Mutating an antibody Fv against an Amylibacter DUF995 protein

The target is a DUF995 domain-containing protein from Amylibacter: MFRLVLLLIFLANPTLAQGWHLLDGKQIKSALTSRTISYGTEQQDFKATGKTLYQTQTDGHWGRWRVRGNKYCSQWPPNKAWTCYKIHASSDGRKLRFEDKSGKMLEGRYVDLN

The starting Fv, numbered sequentially along each of VH and VL, is: VH: EVQLQQSGAELVKPGASVKLSCTASGFNYPIYLIHWVKQRPEQGLEWIGRISLKSGKTKYDPKFQGKATITADTSSNTAYLQLSSLTSEDTAVYYCARIPPPDYWGQGTTLTVSS VL: DIVLTQSQKFMSTSVGDRVSVTCKASQNVYNGLAWYQQKPGQSPKALIYSADSRESGVPDRFTGSGSGTDFTLTISNVQSEDLAEYFCQQDYSSLYTFGGGTKLEIK

Backbone model:
Amino acid sequence: MFRLVLLLIFLANPTLAQGWHLLDGKQIKSALTSRTISYGTEQQDFKATGKTLYQTQTDGHWGRWRVRGNKYCSQWPPNKAWTCYKIHASSDGRKLRFEDKSGKMLEGRYVDLN
Amino acid sequence: EVQLQQSGAELVKPGASVKLSCTASGFNYPIYLIHWVKQRPEQGLEWIGRISLKSGKTKYDPKFQGKATITADTSSNTAYLQLSSLTSEDTAVYYCARIPPPDYWGQGTTLTVSS
Amino acid sequence: DIVLTQSQKFMSTSVGDRVSVTCKASQNVYNGLAWYQQKPGQSPKALIYSADSRESGVPDRFTGSGSGTDFTLTISNVQSEDLAEYFCQQDYSSLYTFGGGTKLEIK
């Protein structure tokens, strides 16, 4: 009974009651500047200088990031193109979702500490 | 604050092996790469390789393949550099470092290989 | 391996001067170039990352410039505490390399 209700009525699940909020450009800049986001086996640092570091378990790659309109954009040498994402923040302030133009989401969580 | 503490100076004979340690404290990152760097007078800095403290995955400069073995103990946040078949060319100061920025460097470990 | 060449092994300058340390890469490293300072008896310390970004706490008199294969660390208004060896290092390749170093002497 409860499992059927969970499958049919998501609103009964406390984790589904936590919302996601689309960020505007000012909110994106605040959410990323000087922060570190983990994607699990990979992580990304966002520097106030407009540099960003993407790290795997074996390698690191420098790119650039900026805010244009209400999107986060990044550029990764040798590719000169900028790719832009909408950003959603979780209501508890611990997670971000990066939405590409096709609507696919990449979820990250804050892991940088003082 | 993040700190890298290295083991003490070593005096060893040619042909022996040595294992140097580097313990990280104050870090909370899921990915934490520790690099090993060799410095000899007049030779500058030579990158040996790196290890992920989380996964144990390594990468080496080809010049150190067969000479250096980098390992980690994730429970103690410690990276190790083992050097085998020691010769006078292995006499150097060895640094562990977390790079890139913000960078953290250990204090260095002096290894002397002397007959 | 990507070879980094610092053509000046030694440089001599005076307090208040402006000095430039150069680094040439054997192939394009884009913005993947850092500058390190090593004072006598100390561990290396990062000054510049990603070609032109200063590390936190580094004085404004240290400026990184360049991209691709040619990079420069400029020290304006040189101070006596700038007595050190300066190294470039590339992190574009997964196999990191260092330049040979430039020792800066202050008269």
């Amino acid at each position: 009974m409860f499992r059927l209700v969970l499958l049919l009525i998501f609103l009964a699940n406390p984790t589904l009651a936590q919302g996601w909020h689309l960020l505007d450009g000012k909110q994106i800049k605040s959410a990323l500047t000087s922060r570190t986001i983990s994607y699990g086996t990979e992580q990304q640092d966002f520097k106030a200088t407009g540099k960003t570091l993407y790290q795997t378990q074996t390698d690191g790659h420098w790119g650039r990031w900026r805010v244009r309109g209400n999107k986060y954009c990044s550029q990764w040498p040798p590719n000169k193109a900028w790719t832009c994402y909408k950003i959603h923040a979780s209501s508890d302030g611990r997670k971000l979702r990066f939405e590409d133009k096709s609507g696919k989401m990449l979820e990250g969580r804050y892991v940088d500490l003082n | 604050e993040v700190q890298l503490q290295q083991s003490g100076a070593e005096l060893v004979k040619p042909g022996a092996s040595v294992k140097l340690s580097c313990t990280a404290s104050g870090f909370n990152y899921p990915i934490y790469l520790i690099h090993w760097v060799k410095q000899r007078p007049e030779q500058g800095l030579e990158w040996i390789g790196r290890i992920s403290l989380k996964s144990g995955k390594t990468k080496y400069d080809p010049k150190f393949q067969g000479k250096a073995t980098i390992t980690a103990d994730t429970s103690s946040n410690t990276a190790y550099l083992q050097l085998s078949s020691l010769t006078s060319e292995d006499t150097a100061v060895y640094y562990c470092a977390r790079i890139p920025p913000p960078d953290y460097w250990g204090q260095g470990t002096t290894l002397t290989v002397s007959s | 391996d990507i070879v980094l060449t610092q053509s000046q092994k030694f440089m001599s300058t005076s307090v208040g001067d402006r000095v430039s340390v150069t680094c040439k890469a054997s192939q394009n490293v884009y913005n993947g170039l850092a500058w390190y300072q090593q004072k006598p008896g100390q561990s290396p310390k990062a000054l510049i990352y990603s070609a032109d970004s200063r590390e936190s706490g580094v004085p404004d008199r240290f400026t990184g410039s360049g991209s691709g294969t040619d990079f420069t660390l400029t020290i304006s208004n040189v101070q006596s505490e700038d007595l050190a060896e300066y190294f470039c290092q590339q992190d574009y390749s997964s196999l990191y390399t260092f330049g040979g170093g430039t020792k800066l002497e202050i008269k």

All structures and changes in binding here come from computation, not measurement.

Q: The first mutant pairs VH I31L with VH P100S. VH I31 rests against target T41, E42, Q43, T56 and Q57, with a backbone hydrogen bond to Q43, while VH P100 lies on target L53. Is this mutant expected to bind worse than the starting design, our initial reference?

A: Yes, far worse, so the reference stands. The mutant has no reliable placement on the target. The branching of isoleucine or the stiffness of proline may matter, but their effects cannot be separated here.

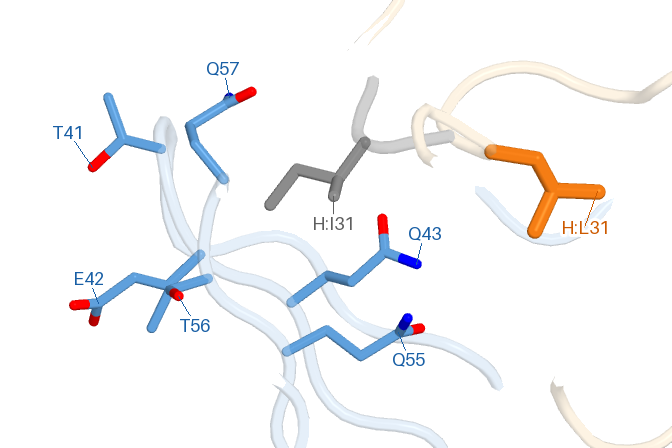
VH I31L near target T41, E42, Q43, T56 and Q57, with the old side chain gray, the new one orange and target residues blue. Here and below, any dashes link polar atoms that lie close in one sampled model; the discussion ignores those that don't recur across predictions.

Q: Consider VH Y29L with VL Y30L. The VH tyrosine touches target T36, and the VL tyrosine lies against the target loop prolines P77 and P78. Does the pair raise, lower or preserve predicted binding?

A: It lowers it sharply, leaving no trustworthy pose, and is discarded. Aromatic rings stack well on prolines, so losing the VL ring is a plausible cause.

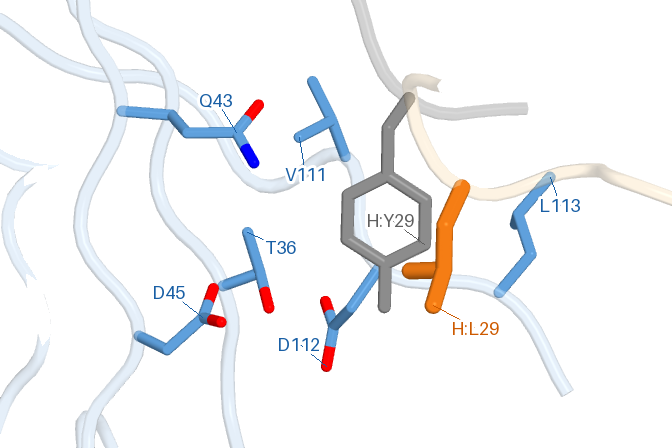
VH Y29L with target T36, Q43 and V111.

Q: Now VH Y29L, which removes the ring on target T36, comes with VL N31S, where the asparagine grazes target K51, W62 and P77. Would you call this a gain or a loss for predicted binding?

A: Seemingly a gain, and this mutant becomes the reference. VH L29 only brushes target T36, Q43 and V111, VL S31 makes no lasting contact, and VL S53 loses its hydrogen bond to target K51. These contacts do not explain the gain, and neither mutation can be credited alone. Since VH Y29L is tolerated here, VL Y30L probably caused the previous loss.

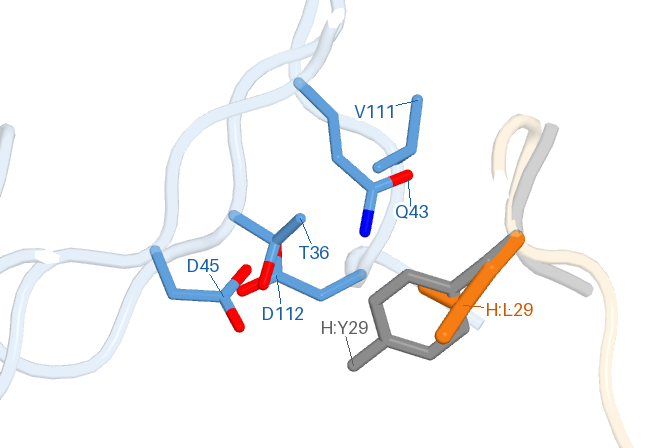
VH Y29L beside target T36, Q43, D45 and V111.

Q: Take VH S55T with VL Y49Q. The serine touches and hydrogen-bonds to target Q57, and the tyrosine, a framework residue, covers target K47, K51 and W62. Is this mutant predicted to bind more strongly?

A: No, it appears to bind more weakly and is dropped. VH T55 has no steady contact, and VL Q49 keeps only target W62. Some packing appears elsewhere, but other contacts go, including the backbone bond from VH I31 to target Q43. Glutamine probably cannot replace the broad surface that a ring offers two lysines, though either mutation may contribute.

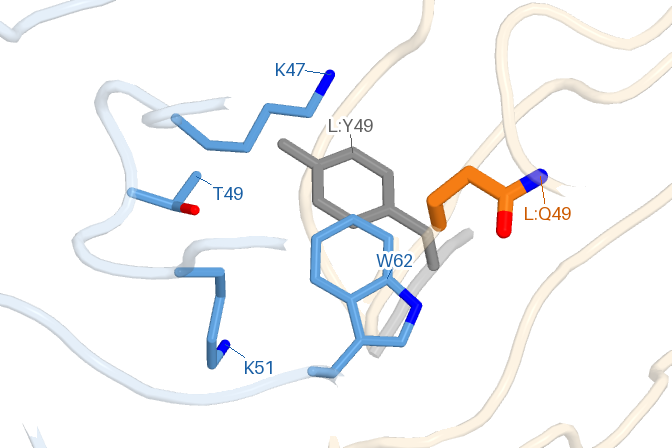
VL Y49Q with target K47, T49, K51 and W62.

Q: VH S52R replaces a serine hydrogen-bonded to target Q57, and VH P100A replaces the proline on target L53. Together, are they expected to make binding worse?

A: Yes, much worse, and neither is kept. No dependable complex emerges. Arginine may be too long for the serine's place, and alanine may loosen CDR-H3. Both mutants lacking this proline fare badly, although each carries a second mutation.

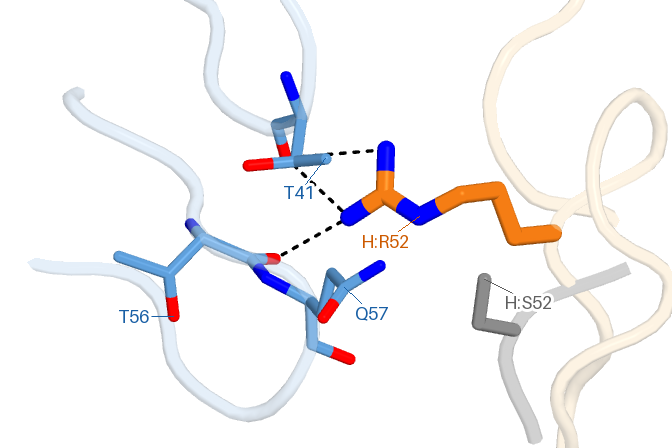
VH S52R near target T41, T56 and Q57.

Q: Consider VL D52L alone. This CDR-L2 aspartate forms a salt bridge with target K51. Does leucine raise, lower or preserve modelled binding?

A: It lowers it greatly, so aspartate stays. The pose becomes uncertain, and here a single mutation is responsible. Leucine has a roughly similar shape but no charge, which suggests that pairing with the lysine is what counts.

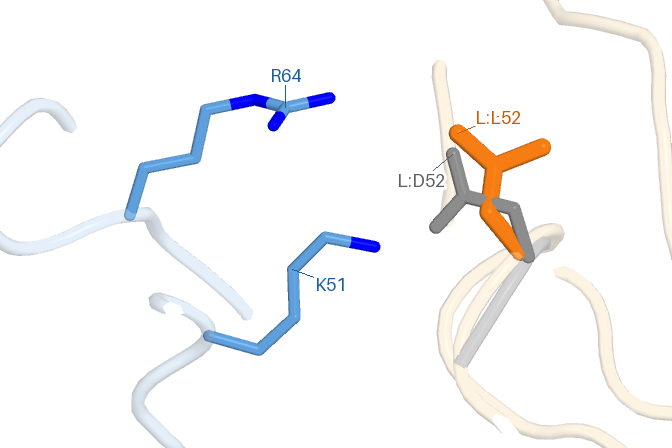
VL D52L with target K51 and R64.

Q: VH L33R changes a CDR-H1 leucine that skims target Q55 through D59, and VL D52N changes the aspartate paired with target K51. In your view, is the predicted result a gain or a loss?

A: Seemingly a heavy loss, with no settled pose, and the reference holds. Asparagine can hydrogen-bond but cannot form a salt bridge, which fits a need for charge there. The arginine could also crowd the target loop.

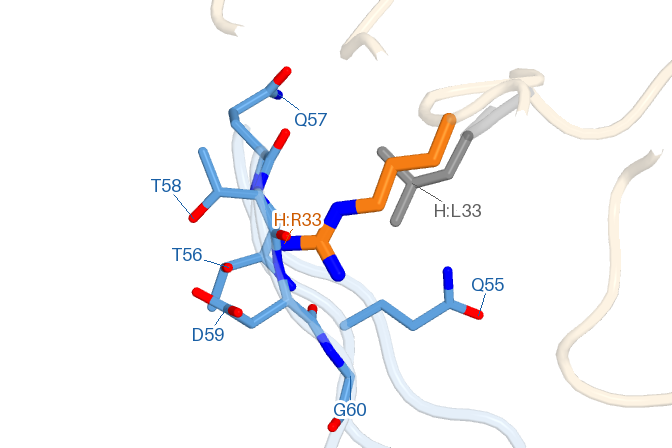
VH L33R alongside target Q55 through G60.

Q: VH P102I alters a CDR-H3 proline that only just reaches target K47. Is this mutant predicted to bind more strongly?

A: No, it appears far weaker and is set aside. VH I102 makes no persistent contact, while VH R50 gains packing on target T58 and VH P101 on target L53. The contacts do not account for the loss. Perhaps the proline serves mainly to shape its own loop.

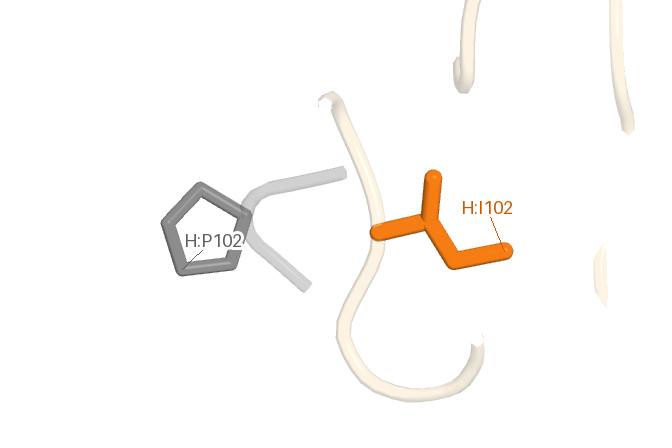
VH P102I, with no target residue close enough to draw.

Q: Next come VH I31R and VH R50F. The isoleucine lies against target T41 to Q43, T56 and Q57. The arginine forms a salt bridge with target D59 and hydrogen-bonds to the backbone of target T58. Is the mutant expected to bind worse?

A: Yes, by a wide margin, and it is not retained. Its position on the target is unresolved. Phenylalanine can make neither of the polar links of VH R50, and arginine may be too large at VH 31, so either could be responsible.

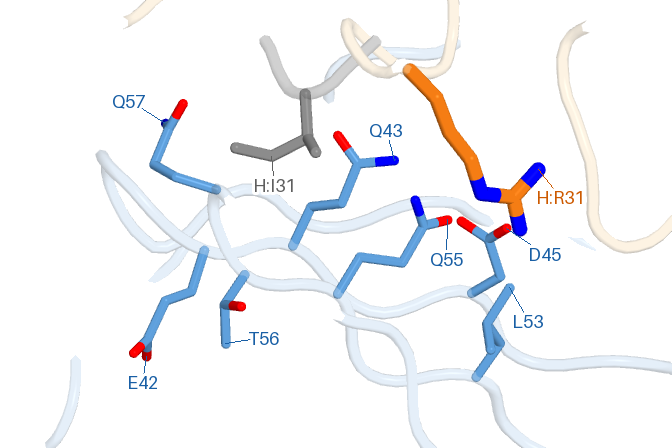
VH I31R among target E42, Q43, Q55, T56 and Q57.

Q: Consider VH L33Y with VH P101W. The leucine lightly touches target Q55 through D59. The proline sits on target W62, and its backbone hydrogen-bonds to target K47. Do they raise, lower or preserve computed binding?

A: They lower it severely, and the reference is unchanged. With no credible pose to inspect, we can only infer that one or both large rings crowd the interface, or that CDR-H3 loses its shape.

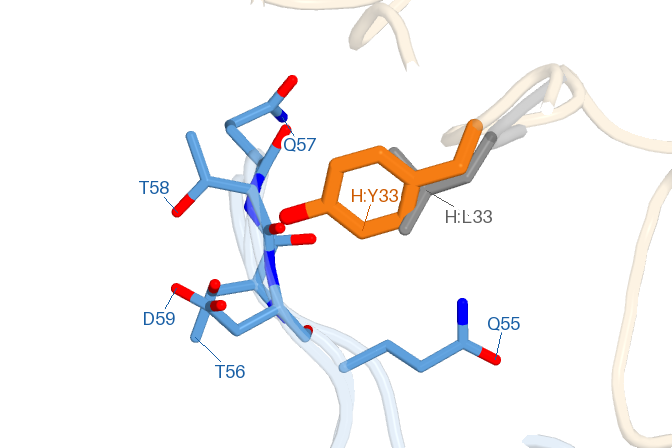
VH L33Y beside target Q55 through D59.

Q: VH L29H replaces the CDR-H1 leucine that brushes target T36, Q43 and V111. Would you expect a gain or a loss in predicted binding?

A: Seemingly a large loss, so leucine remains. Histidine still grazes target Q43 and V111 but no longer reaches T36. So small a shift hardly explains the outcome, and it warns that a lightly touching position is not necessarily free to vary.

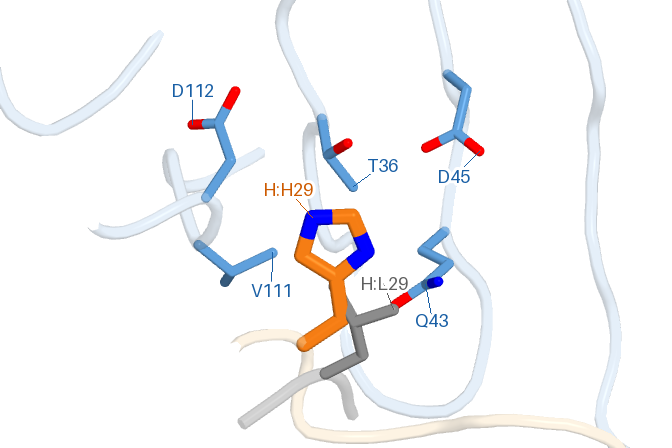
VH L29H with target T36, Q43 and V111.

Q: VH L29Y restores the starting tyrosine where leucine skims target T36, Q43 and V111, and VL E55Y changes a CDR-L2 glutamate with no stable target contact. Is the pair predicted to bind more strongly?

A: No, it appears much weaker, cannot be placed reliably, and is dropped. The starting design docks with VH Y29, so suspicion falls on VL E55Y, perhaps through altered charge or loop support. That mutation is not tested alone, however.

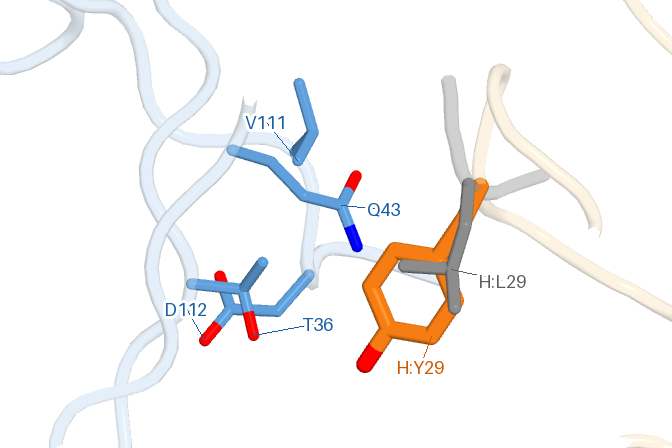
VH L29Y near target T36, Q43, V111 and D112.

Q: Take VH R50Q with VL D91E. The arginine holds target D59 and the backbone of target T58, while the CDR-L3 aspartate hydrogen-bonds to target W62. Is binding expected to get worse?

A: Yes, far worse, and neither mutation carries forward. VL E91 keeps the bond to target W62 and adds packing, but VH Q50 merely grazes target Q57 and T58. Hydrogen bonds shift elsewhere too: VH K59 gains one to the target T58 backbone, and VH I31 loses its bond to target Q43. The missing arginine salt bridge seems the likeliest cause, though it is not isolated.

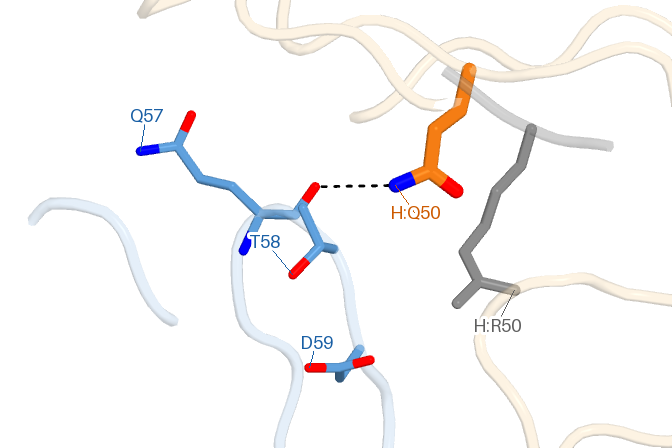
VH R50Q with target Q57, T58 and D59.

Q: Consider VL Y49F with VL D52Y. The original tyrosine lies across target K47, K51 and W62, and the aspartate pairs with that same K51. Does this raise, lower or preserve predicted binding?

A: It lowers it steeply, giving no convincing pose, and the reference stays. Phenylalanine keeps the ring and gives up only a hydroxyl, so the lost charge at VL 52 is the stronger suspect, in line with VL D52L.

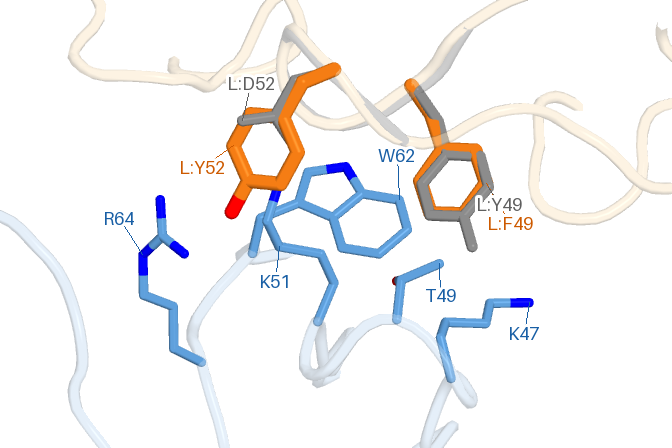
VL Y49F and VL D52Y with target K47, T49, K51 and W62.

Q: VL D52S and VL S53D together move the aspartate one place along CDR-L2. In the reference, VL D52 pairs with target K51, and VL S53 touches and hydrogen-bonds to target T49. Is the swap a predicted gain or loss, in your view?

A: Seemingly a major loss, and it is discarded. The bound arrangement is uncertain. Net charge is unchanged, which suggests that the acid must be precisely placed, that the serine is needed too, or both.

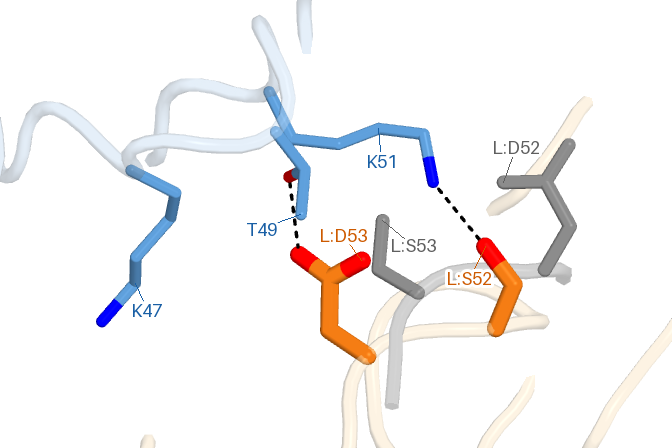
VL D52S and VL S53D near target K47, T49 and K51.

Q: VH I31V shortens the CDR-H1 residue that rests on target T41, E42, Q43, T56 and Q57 and bonds to Q43 through its backbone. Is this mutant predicted to bind more strongly?

A: Yes, it appears to, and it becomes the reference. Valine keeps the backbone bond and sits against target E42, Q43, Q55 and T56. VH P30 gains a backbone hydrogen bond to target Q57, while VH S55 loses its own bond to that residue. Valine branches close to the backbone like isoleucine but is one carbon smaller, which may let the loop settle more snugly.

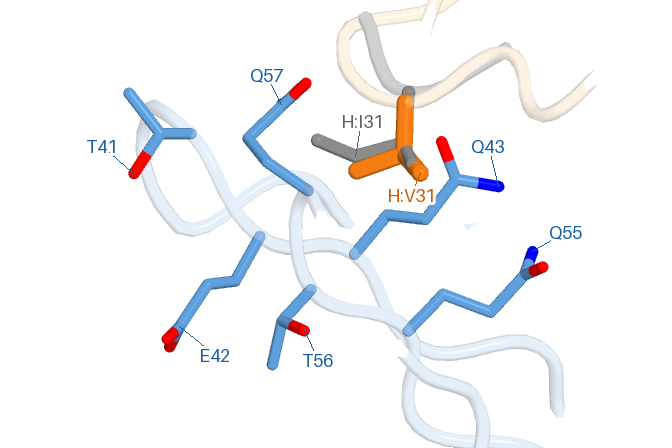
VH I31V among target T41 to Q43 and Q55 to Q57.

Q: VH V31Y replaces that valine on target E42, Q43, Q55 and T56, and VL Y92G removes a CDR-L3 ring that brushes target P77 and P78. Is the mutant expected to bind worse?

A: Yes, very much so, and it is not kept. VH Y31 retains its hold on target Q43 but otherwise turns to target S38 and a hydrogen bond with the G40 backbone. VH P30 loses its contacts with target Q43, Q57 and V111, and VL G92 has no steady contact. The bulky ring probably displaces CDR-H1, though glycine may also loosen CDR-L3.

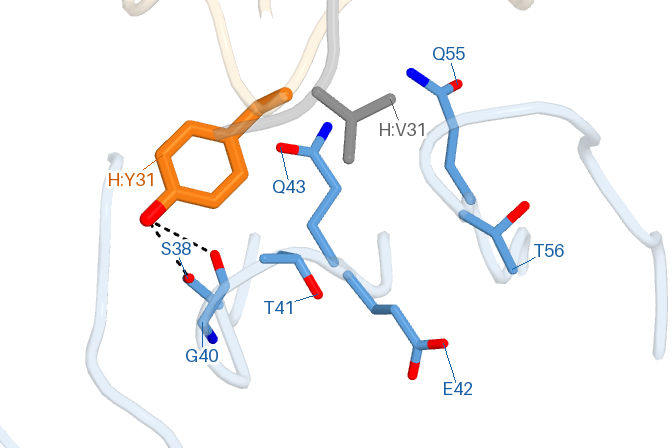
VH V31Y with target S38, G40, E42 and Q43.

Q: Consider VH L33F. In the present reference, this leucine presses against target Q57. Does phenylalanine raise, lower or preserve modelled binding?

A: It lowers it greatly, so leucine stays. The ring touches more of the target, at Q55, Q57 and T58, yet VH P30 loses its packing on target Q43 and its bond to Q57, and VH V31 leaves target E42. Extra bulk seems to win local contact by unseating its neighbors, which would also fit the earlier arginine and tyrosine here.

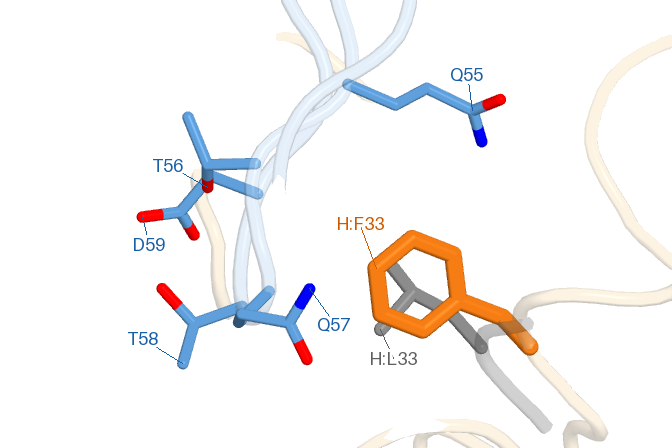
VH L33F alongside target Q55 through D59.

The best design carries VH Y29L, VH I31V and VL N31S. Its interface is modelled with confidence, and it is predicted to bind far better than the start.

Its sequence is: VH: EVQLQQSGAELVKPGASVKLSCTASGFNLPVYLIHWVKQRPEQGLEWIGRISLKSGKTKYDPKFQGKATITADTSSNTAYLQLSSLTSEDTAVYYCARIPPPDYWGQGTTLTVSS VL: DIVLTQSQKFMSTSVGDRVSVTCKASQNVYSGLAWYQQKPGQSPKALIYSADSRESGVPDRFTGSGSGTDFTLTISNVQSEDLAEYFCQQDYSSLYTFGGGTKLEIK

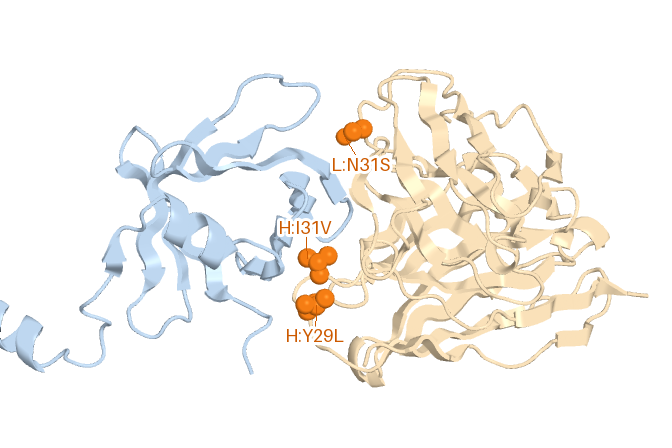
The whole final complex, with the target pale blue, the binder pale orange and side chains that differ from the start as orange spheres.

For this target, the predictions favor a compact CDR-H1 against target Q43 and Q55 to Q57: proline at VH 30, a small branched valine at VH 31, and leucine at VH 29 and 33. They favor complementary charges, with VH R50 and K59 facing target D59 and, best supported, an aspartate at VL 52 facing target K51.

The favored design also keeps aromatic rings at VL 30, on target P77 and P78, and at VL 49, over target K47, K51 and W62. Small polar residues supply hydrogen bonds: VH S52 to target Q57, VL S50 and S53 to the target T49 and K51 patch, and VL D91 to target W62. The prolines at VH 100 and 101 meet target L53 and W62, probably supported by VH P102.

The predictions argue against adding bulk at VH 31 or 33, removing or shifting the salt bridges, and replacing the CDR-H3 prolines, although some of this evidence comes from paired mutations. They favor a close fit of the whole loop over extra contact from any one side chain.